# Side chains at a nanobody's interface with ParE4

Our target was the toxin ParE4, from Caulobacteraceae: MSARYSNAAKRDLIAIYLDGEAMFGSRQAEAYTTGLGATVRMIGDYPLASRLRTELDLPVRVRTYKAHVIIYVIEEGGVLVLRFRHGHEDWQSDPLGGDVHKDTQ

Our starting binder was a nanobody of 117 residues: QVQLVESGGGLVQAGDSLRLSCAASGRTDSIGAMGWFRQAPGKERERVASILWSLGVADYADSVKGRFTISRDNAKRTLYLQMNTLKPEDTAVYYCAAFRSRNLYYWGQGTQVTVSS

A model of the two together, with the target as the first chain:
């Protein structure tokens, strides 16, 4: 099953790279975002391995990679990654939101 | 130090297509994210498109989605912007940028794109 990124998820990935570059340098930021990409590919291969979170206002599936949570759904045509959220954000109350670092400008 | 050189700008008519190129040279091995920005006269510089180099993941400003495509040639260390269905409001100086961080960029000198009606 293929996996794709929403526009918000693409912005999240770029921001994660830039934050990691600033804090840890380009080698570690590259390794981290490459690892996120590999995890998304694995989600595409095993989309049902994470349970559907029906207790949330929007039913989504969730997979953790290190400091981040990958929020996705299964739709016709494959997996759609909706967001990458930092694990310590209150993503459970607002899985698609994020109020601080997803500025489109 | 990284050097960025844009090319491909020019004068075109509304509805035309144009392809911009950005050649990166110097210490490019630490550059993992790049983008295109533009600045129209009297306006602030705005982001047009960004790409994460390793994964090829790209994001676009709403004003250009479906018309513009950012892409890369990894072997040539060259970034492209394919601009289709150009409008007069796309008239601007277009800048290539390589990101060092959220707040630190390397910039090219810019290339003028003028779209007449």
């Amino acid at each position: 099953m293929s996996a794709r990124y929403s526009n918000a998820a693409k912005r999240d990935l770029i921001a994660i790279y830039l934050d990691g570059e600033a804090m840890f340098g380009s080698r570690q930021a590259e390794a981290y975002t490459t690892g996120l990409g590999a995890t998304v590919r694995m989600i595409g291969d095993y989309p049902l391995a994470s349970r559907l979170r029906t207790e949330l206002d929007l039913p989504v599936r969730v997979r953790t990679y290190k400091a981040h949570v990958i929020i996705y759904v299964i739709e016709e045509g494959g997996v759609l990654v909706l967001r990458f959220r930092h694990g310590h954000e209150d993503w459970q109350s607002d899985p698609l939101g994020g109020d601080v670092h997803k500025d489109t400008q | 130090q990284v050097q960025l050189v844009e090319s491909g700008g020019g004068l075109v008519q509304a509805g035309d297509s144009l392809r911009l190129s950005c050649a990166a040279s110097g210490r490019t091995d630490s550059i993992g994210a790049m983008g295109w920005f533009r600045q129209a006269p009297g306006k602030e510089r705005e982001r047009v498109a960004s790409i994460l180099w390793s994964l090829g993941v790209a994001d676009y400003a709403d004003s250009v989605k479906g018309r513009f495509t950012i892409s890369r040639d990894n072997a040539k260390r060259t970034l492209y912007l394919q601009m289709n269905t150009l409008k007069p409001e796309d008239t601007a100086v277009y800048y290539c940028a390589a990101f060092r961080s959220r707040n630190l960029y390397y910039w090219g000198q810019g290339t003028q794109v003028t779209v007449s009606s």

Let's look at the site. On the target it was mostly helical, with a hydrophobic patch formed by Leu13, Ile14, Tyr17 and Leu18. Around the patch lay Tyr5 on a strand, the basic Lys10 and Arg11, the stretch from Glu21 to Ser26, and further helical residues from Glu30 to Gly37. The nanobody met this surface with all three binding loops, CDR1, CDR2 and CDR3. I'll number each chain sequentially, without an antibody numbering scheme.

All the structures and binding outcomes here came from computation, and none was measured. A script chose the swaps, always in the binder, and each variant was compared with the baseline, meaning the best design up to that point.

## CDR1, CDR2 and the hydrophobic patch

We began with Ser30 to Val in CDR1 and Val57 to Trp in CDR2. Predicted affinity was far lower. Ser30 had only grazed the target's Tyr17 and Ser26, while Val57 had nestled against its Tyr5, Lys10 and Leu13. The variant could not be placed reliably on the target. Tryptophan may have been too bulky for valine's niche, but either swap could have been responsible.

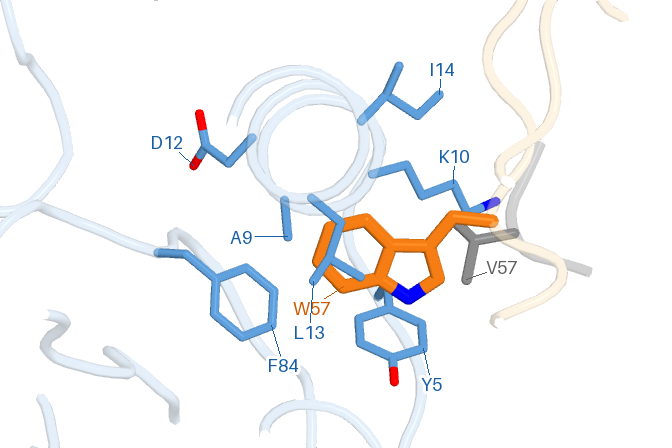
Val57 to Trp, laid onto the earlier pose near the target's Tyr5, Lys10 and Leu13, with the old side chain gray, the new one orange and target residues blue. Throughout, dashed lines are the polar contacts of just the one model drawn; the text counts only contacts that most of the models share.

Next came Ser50 to Ile in CDR2, which was predicted to improve binding. Serine had hardly reached the target's Ile14, whereas isoleucine lay against both Ile14 and Leu18, plausibly burying more of that oily surface. The pose shifted too. The binder's Leu52 reached Ile14, and its Arg100 and Ser101 gained backbone hydrogen bonds to the target's Ser26 and Glu21. In exchange, its Gly32 lost a hydrogen bond to Tyr17, and its Arg102 gave up a contact with Leu18 and a salt bridge to Asp19. This became the baseline.

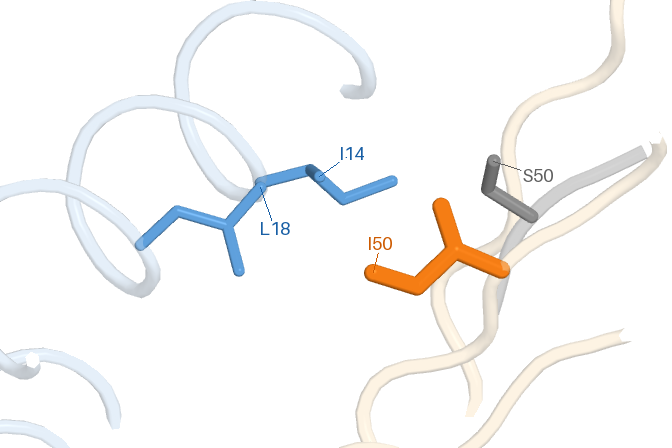
Ser50 to Ile, beside the target's Ile14 and Leu18.

## CDR2 and the CDR3 loop

Val57 to Trp was then paired with Arg102 to Met in CDR3. The pair was predicted to be severely damaging. Arg102 had been hydrogen bonding with the target's Glu21, Ala22 and Met23, and methionine lacks arginine's side-chain donors. With no trustworthy pose, there were no new contacts to inspect. Both variants carrying Trp57 had now ended this way, which cast suspicion on it without isolating it.

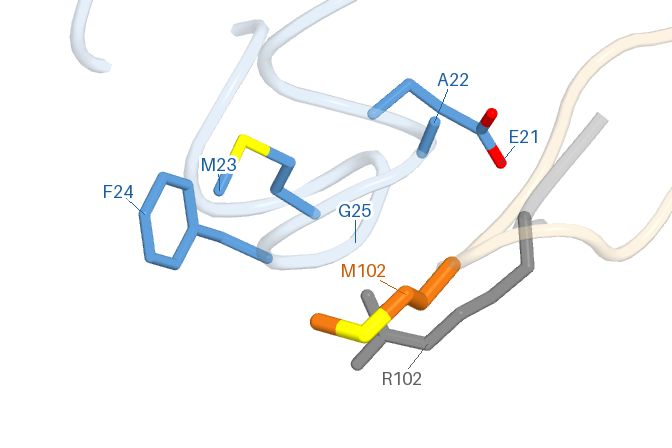
Arg102 to Met, with the target's Glu21 through Gly25.

What about Ser101 to Gly together with Arg102 to Tyr? Predicted affinity was higher. Glycine kept serine's backbone hydrogen bond to the target's Glu21, while tyrosine only brushed Ala22 and made none of arginine's hydrogen bonds. Those contacts don't explain the gain. Glycine may have let the loop settle more comfortably, but neither swap can take the credit alone. Both joined Ile50 in the baseline.

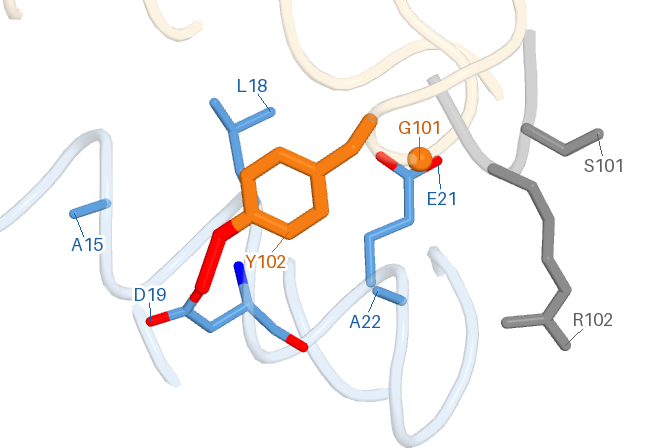
Ser101 to Gly and Arg102 to Tyr near the target's Leu18, Glu21 and Ala22, with the old binder laid onto the new pose.

The following variant combined Ile50 to Ser with Tyr102 to Phe, and it was far inferior by the score. Phenylalanine met the target's Ala22, Phe24 and Gly25 and formed a main-chain hydrogen bond with Glu21. Serine, however, kept only Ile14 and let go of Leu18. Given the earlier gain from isoleucine, its removal was the likelier cause.

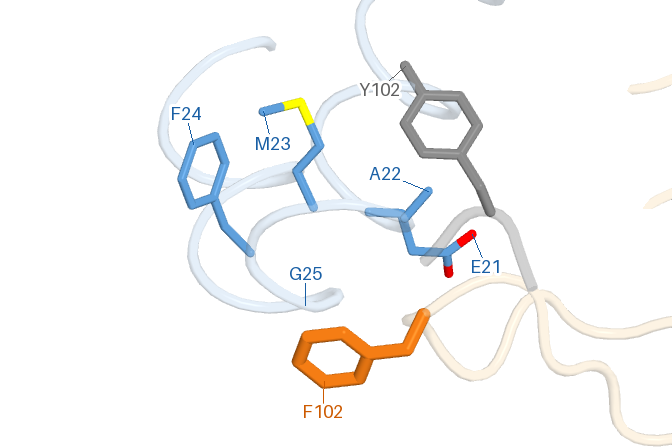
Tyr102 to Phe beside the target's Glu21 through Gly25, with the old binder laid onto the new pose.

Ile50 to Val was predicted to be tolerated, with essentially no change. Valine, one carbon smaller, stayed against the target's Ile14 but fell short of Leu18. Apparently a branched hydrophobic group on Ile14 mattered more than reaching both residues. The baseline kept isoleucine.

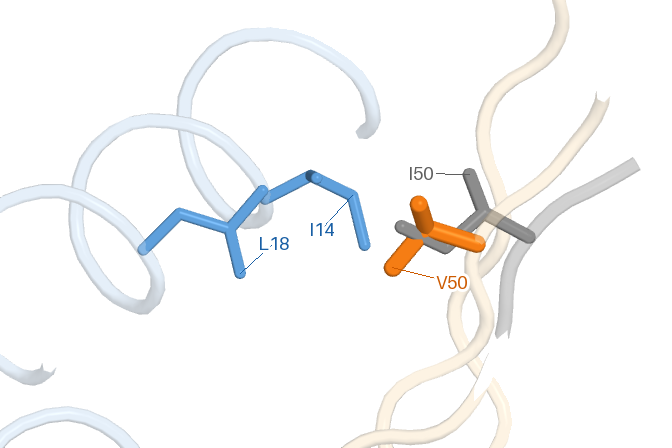
Ile50 to Val, next to the target's Ile14 and Leu18.

Back in CDR3, Gly101 to Lys was predicted to impair binding greatly. Lysine retained the backbone hydrogen bond to the target's Glu21 and added a contact with Gly25, and the binder's Tyr102 also gained a backbone bond to Glu21. So the added contacts didn't account for the result. Perhaps a long side chain crowded the loop or restricted its shape.

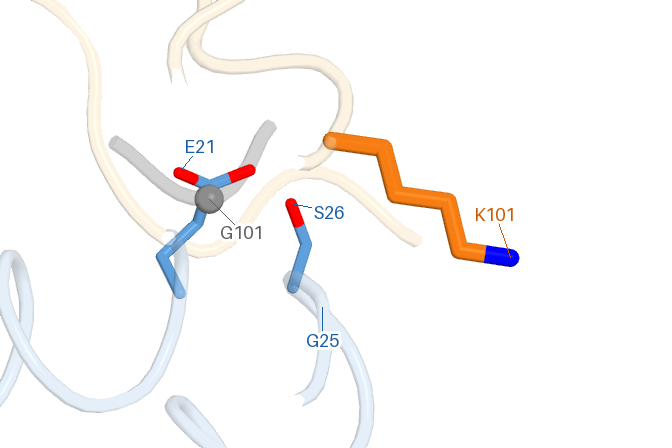
Gly101 to Lys near the target's Glu21, Gly25 and Ser26, with the old binder laid onto the new pose.

With Leu55 to Tyr in CDR2 and Arg100 to Lys in CDR3, predicted affinity was much lower. Leucine had rested on the target's Thr33; tyrosine instead met Leu13 and Gly37, hydrogen bonding to the Gly37 backbone. Lysine traded arginine's faint touch on Glu21 for a backbone bond to Ser26. These contacts offered no clear reason for the loss, and we can't divide it between the swaps.

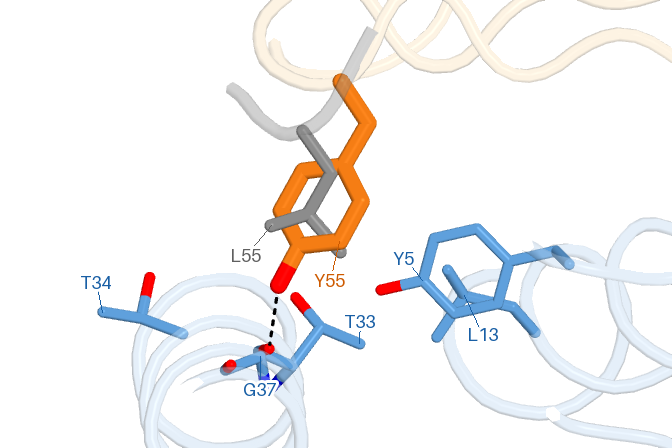
Leu55 to Tyr, among the target's Tyr5, Leu13, Thr33, Thr34 and Gly37.

Then came Arg100 to Pro, which was inferior by the score. Where arginine had skimmed the target's Glu21, proline made backbone hydrogen bonding with Ser26. That alone wouldn't explain a decline. Proline's rigid ring may have constrained the loop badly here, or the positive charge near Glu21 may have been useful.

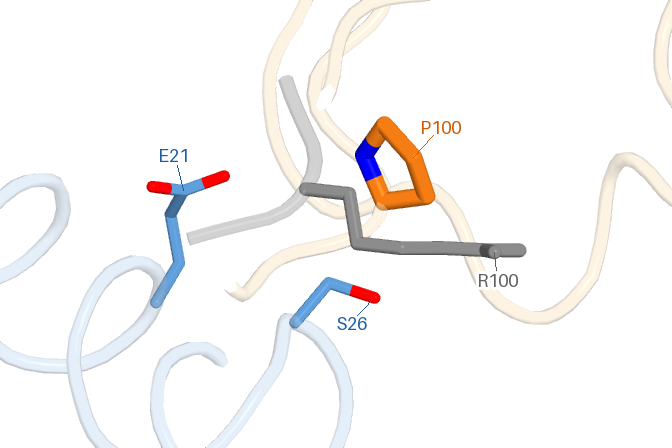
Arg100 to Pro near the target's Glu21 and Ser26, with the old binder laid onto the new pose.

## Around Leu13, Ile14 and Glu21 of the target

Ser30 to Leu, combined with Val57 to Asp, was predicted to be very damaging. Ser30 had been at the fringe, just reaching the target's Ser26, and Val57 had been seated against Tyr5, Lys10 and Leu13. No dependable pose emerged. Aspartate might seem a good partner for Lys10, but burying a charge beside Leu13 would probably be costly. Leu30 could also have contributed.

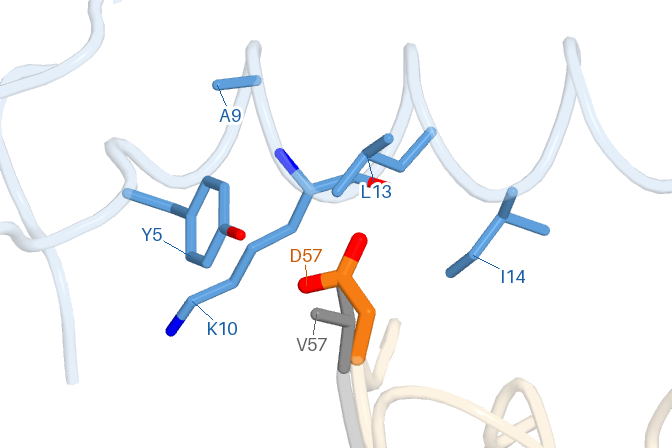
Val57 to Asp, laid onto the earlier pose near the target's Tyr5, Lys10, Leu13 and Ile14.

In CDR3, Gly101 to Leu with Tyr102 to Asn was predicted to impair binding heavily. Leucine kept the backbone bond to the target's Glu21 and touched Gly25, just as lysine had. Asparagine replaced a light contact with Ala22 by a backbone bond to Glu21. The parallel with lysine suggested that bulk at 101 was unwelcome, although losing the aromatic ring may have mattered too.

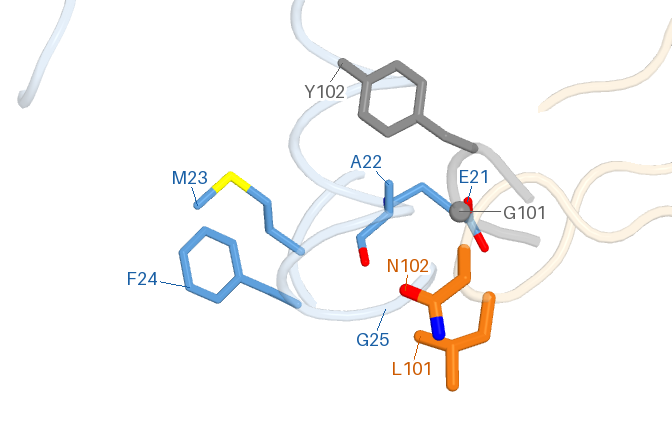
Gly101 to Leu and Tyr102 to Asn beside the target's Glu21 through Gly25, with the old binder laid onto the new pose.

And Ile50 to Trp? Predicted affinity was far lower. Despite its size, tryptophan made only glancing contact with the target's Ile14 and lost Leu18. A new contact between the binder's Phe99 and the target's Glu21 didn't compensate. Being hydrophobic was evidently not enough, and the broad, flat ring probably couldn't fit where isoleucine and valine did.

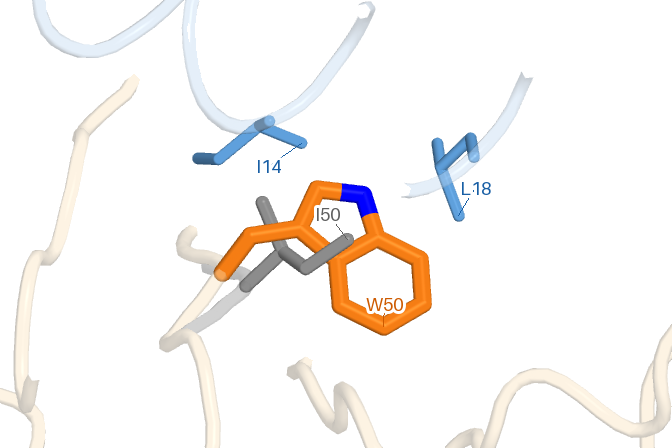
Ile50 to Trp, beside the target's Ile14 and Leu18.

Another variant carried Gly101 to Ser and Tyr102 to Gly, and it was predicted to be damaging. Both new residues made backbone hydrogen bonds to the target's Glu21, while tyrosine's light touch on Ala22 disappeared. The loss was smaller than with lysine or leucine at 101, consistent with a preference for small residues there. Still, removing the ring at 102 could equally have caused the decline.

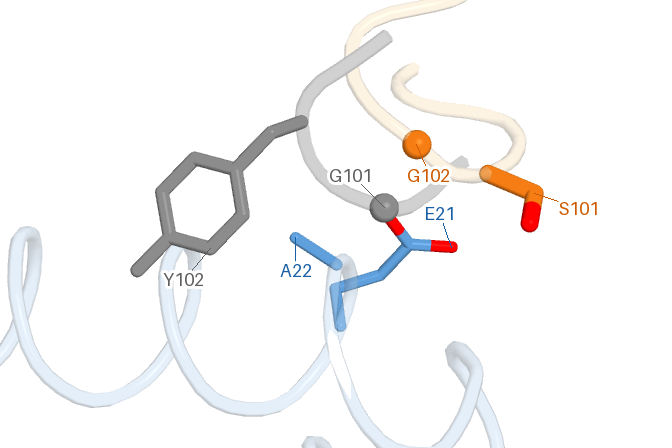
Gly101 to Ser and Tyr102 to Gly near the target's Glu21 and Ala22, with the old binder laid onto the new pose.

## The CDR2 tip and the neighbouring CDR1

Val57 to His came out far inferior by the score. Histidine still met the target's Tyr5 and Leu13, but lost valine's contact with Lys10. Here position 57 changed alone, so the loss belonged to it. Together with the tryptophan and aspartate variants, this suggested a niche suited to a compact, nonpolar side chain.

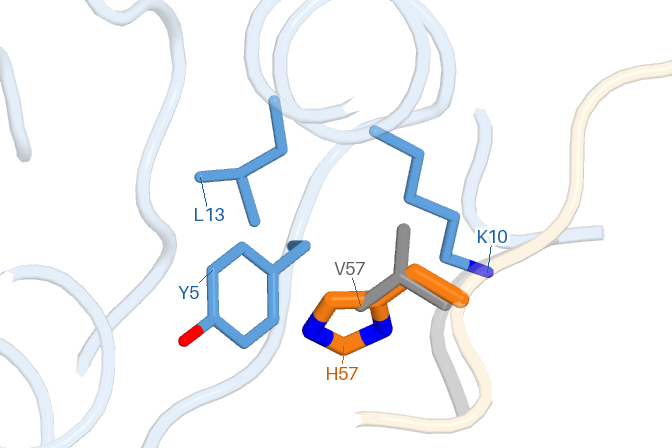
Val57 to His, against the target's Tyr5, Lys10 and Leu13.

Two residues away, Leu55 to Asp was predicted to impair binding sharply. Leucine's contact with the target's Thr33 gave way to a marginal one with Leu13, and the binder's Ser54 lost its hydrogen bond to the target's Glu30. Aspartate likely supplied too little nonpolar surface, and its charge may have been unfavorable near Glu30.

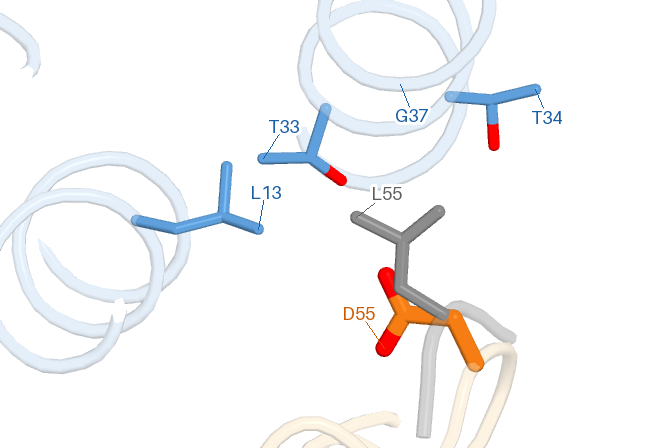
Leu55 to Asp, near the target's Leu13, Thr33, Thr34 and Gly37.

In CDR1, Gly32 to Arg left predicted affinity about the same. In this baseline, glycine had again been making a backbone hydrogen bond to the target's Tyr17. Arginine instead lay along Ser26, Arg27 and Glu30, forming a salt bridge with Glu30. The binder's Asp59 and Phe99 gained contacts with Ile14 and Glu21 respectively, but its Ser54 lost the bond to Glu30. Gains and losses seemingly cancelled, and glycine stayed.

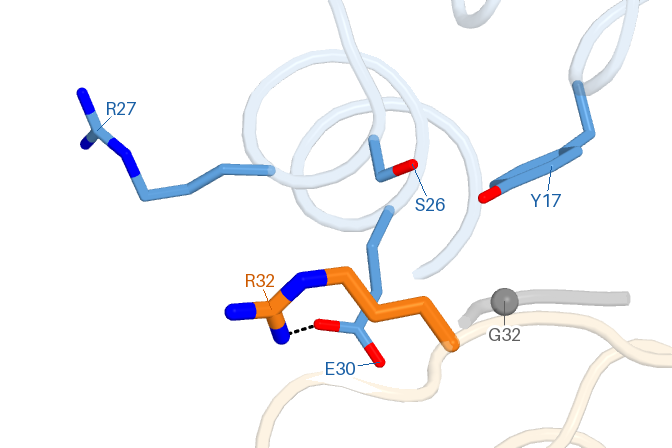
Gly32 to Arg, with the target's Tyr17, Ser26, Arg27 and Glu30.

## CDR3 along the target's Glu21

Tyr102 to Phe, this time by itself, was predicted to be tolerated, with no real gain or loss. Tyrosine had just grazed the target's Ala22; phenylalanine lay against Met23, Phe24 and Gly25 and made a main-chain bond with Glu21. The hydroxyl therefore seemed dispensable, though the baseline retained tyrosine. This also pointed to Ile50 to Ser as the cause of the large loss when the two swaps were paired.

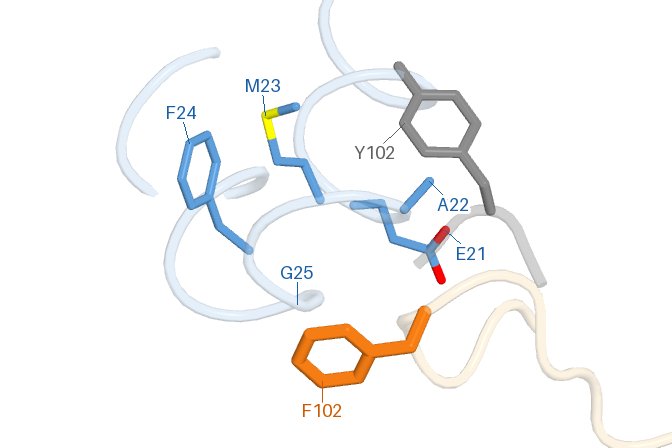
Tyr102 to Phe alongside the target's Glu21 through Gly25, with the old binder laid onto the new pose.

Phe99 to Pro was predicted to be advantageous. Phenylalanine had leaned on the target's Leu18, whereas proline sat against Glu21, and the binder's Arg100 gained a backbone hydrogen bond to that same glutamate. Proline may have held CDR3 in a shape that presented its backbone to Glu21. Notice that the same residue had done worse just one position along. This swap entered the baseline.

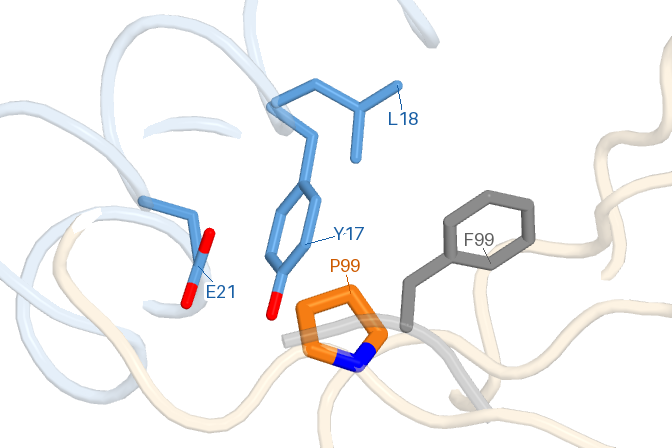
Phe99 to Pro, near the target's Tyr17, Leu18 and Glu21.

## The resulting interface

That variant was the best overall, carrying Ser50 to Ile, Phe99 to Pro, Ser101 to Gly and Arg102 to Tyr. It was far superior to the start by the score, and its interface was predicted with confidence.

Here is its sequence: QVQLVESGGGLVQAGDSLRLSCAASGRTDSIGAMGWFRQAPGKERERVAIILWSLGVADYADSVKGRFTISRDNAKRTLYLQMNTLKPEDTAVYYCAAPRGYNLYYWGQGTQVTVSS

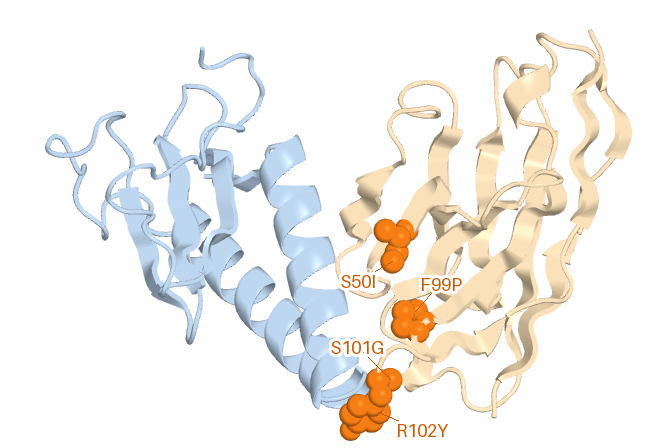
The whole final complex, with the target pale blue, the binder pale orange and the side chains that differ from the start as orange spheres.

So what did the predictions favor against ParE4? First, they favored well-fitted aliphatic side chains from CDR2 on the hydrophobic patch. The binder's Ile50 covered the target's Ile14 and Leu18, and valine served about as well. Its Val57 met Tyr5, Lys10, Leu13 and Ile14, and its Leu55 ended up on Leu13. Leu52 and Ala33 of the binder covered the target's Tyr17, and Ser54 hydrogen bonded to Glu30, though those three positions were never varied.

Second, they favored a CDR3 that offered its backbone to the target's Glu21. That meant proline at 99, arginine at 100, glycine at 101, and tyrosine or phenylalanine at 102, whose ring finally lay against the target's Met23, Phe24 and Gly25.

The predictions argued against serine or tryptophan at 50, aspartate at 55, histidine at 57, proline at 100 and lysine at 101. Paired swaps also cast doubt on tyrosine at 55, tryptophan or aspartate at 57, and leucine at 101. Extra contacts, even a salt bridge, were no guarantee of higher predicted affinity; what the predictions seemed to reward was a close hydrophobic fit and a well-shaped loop.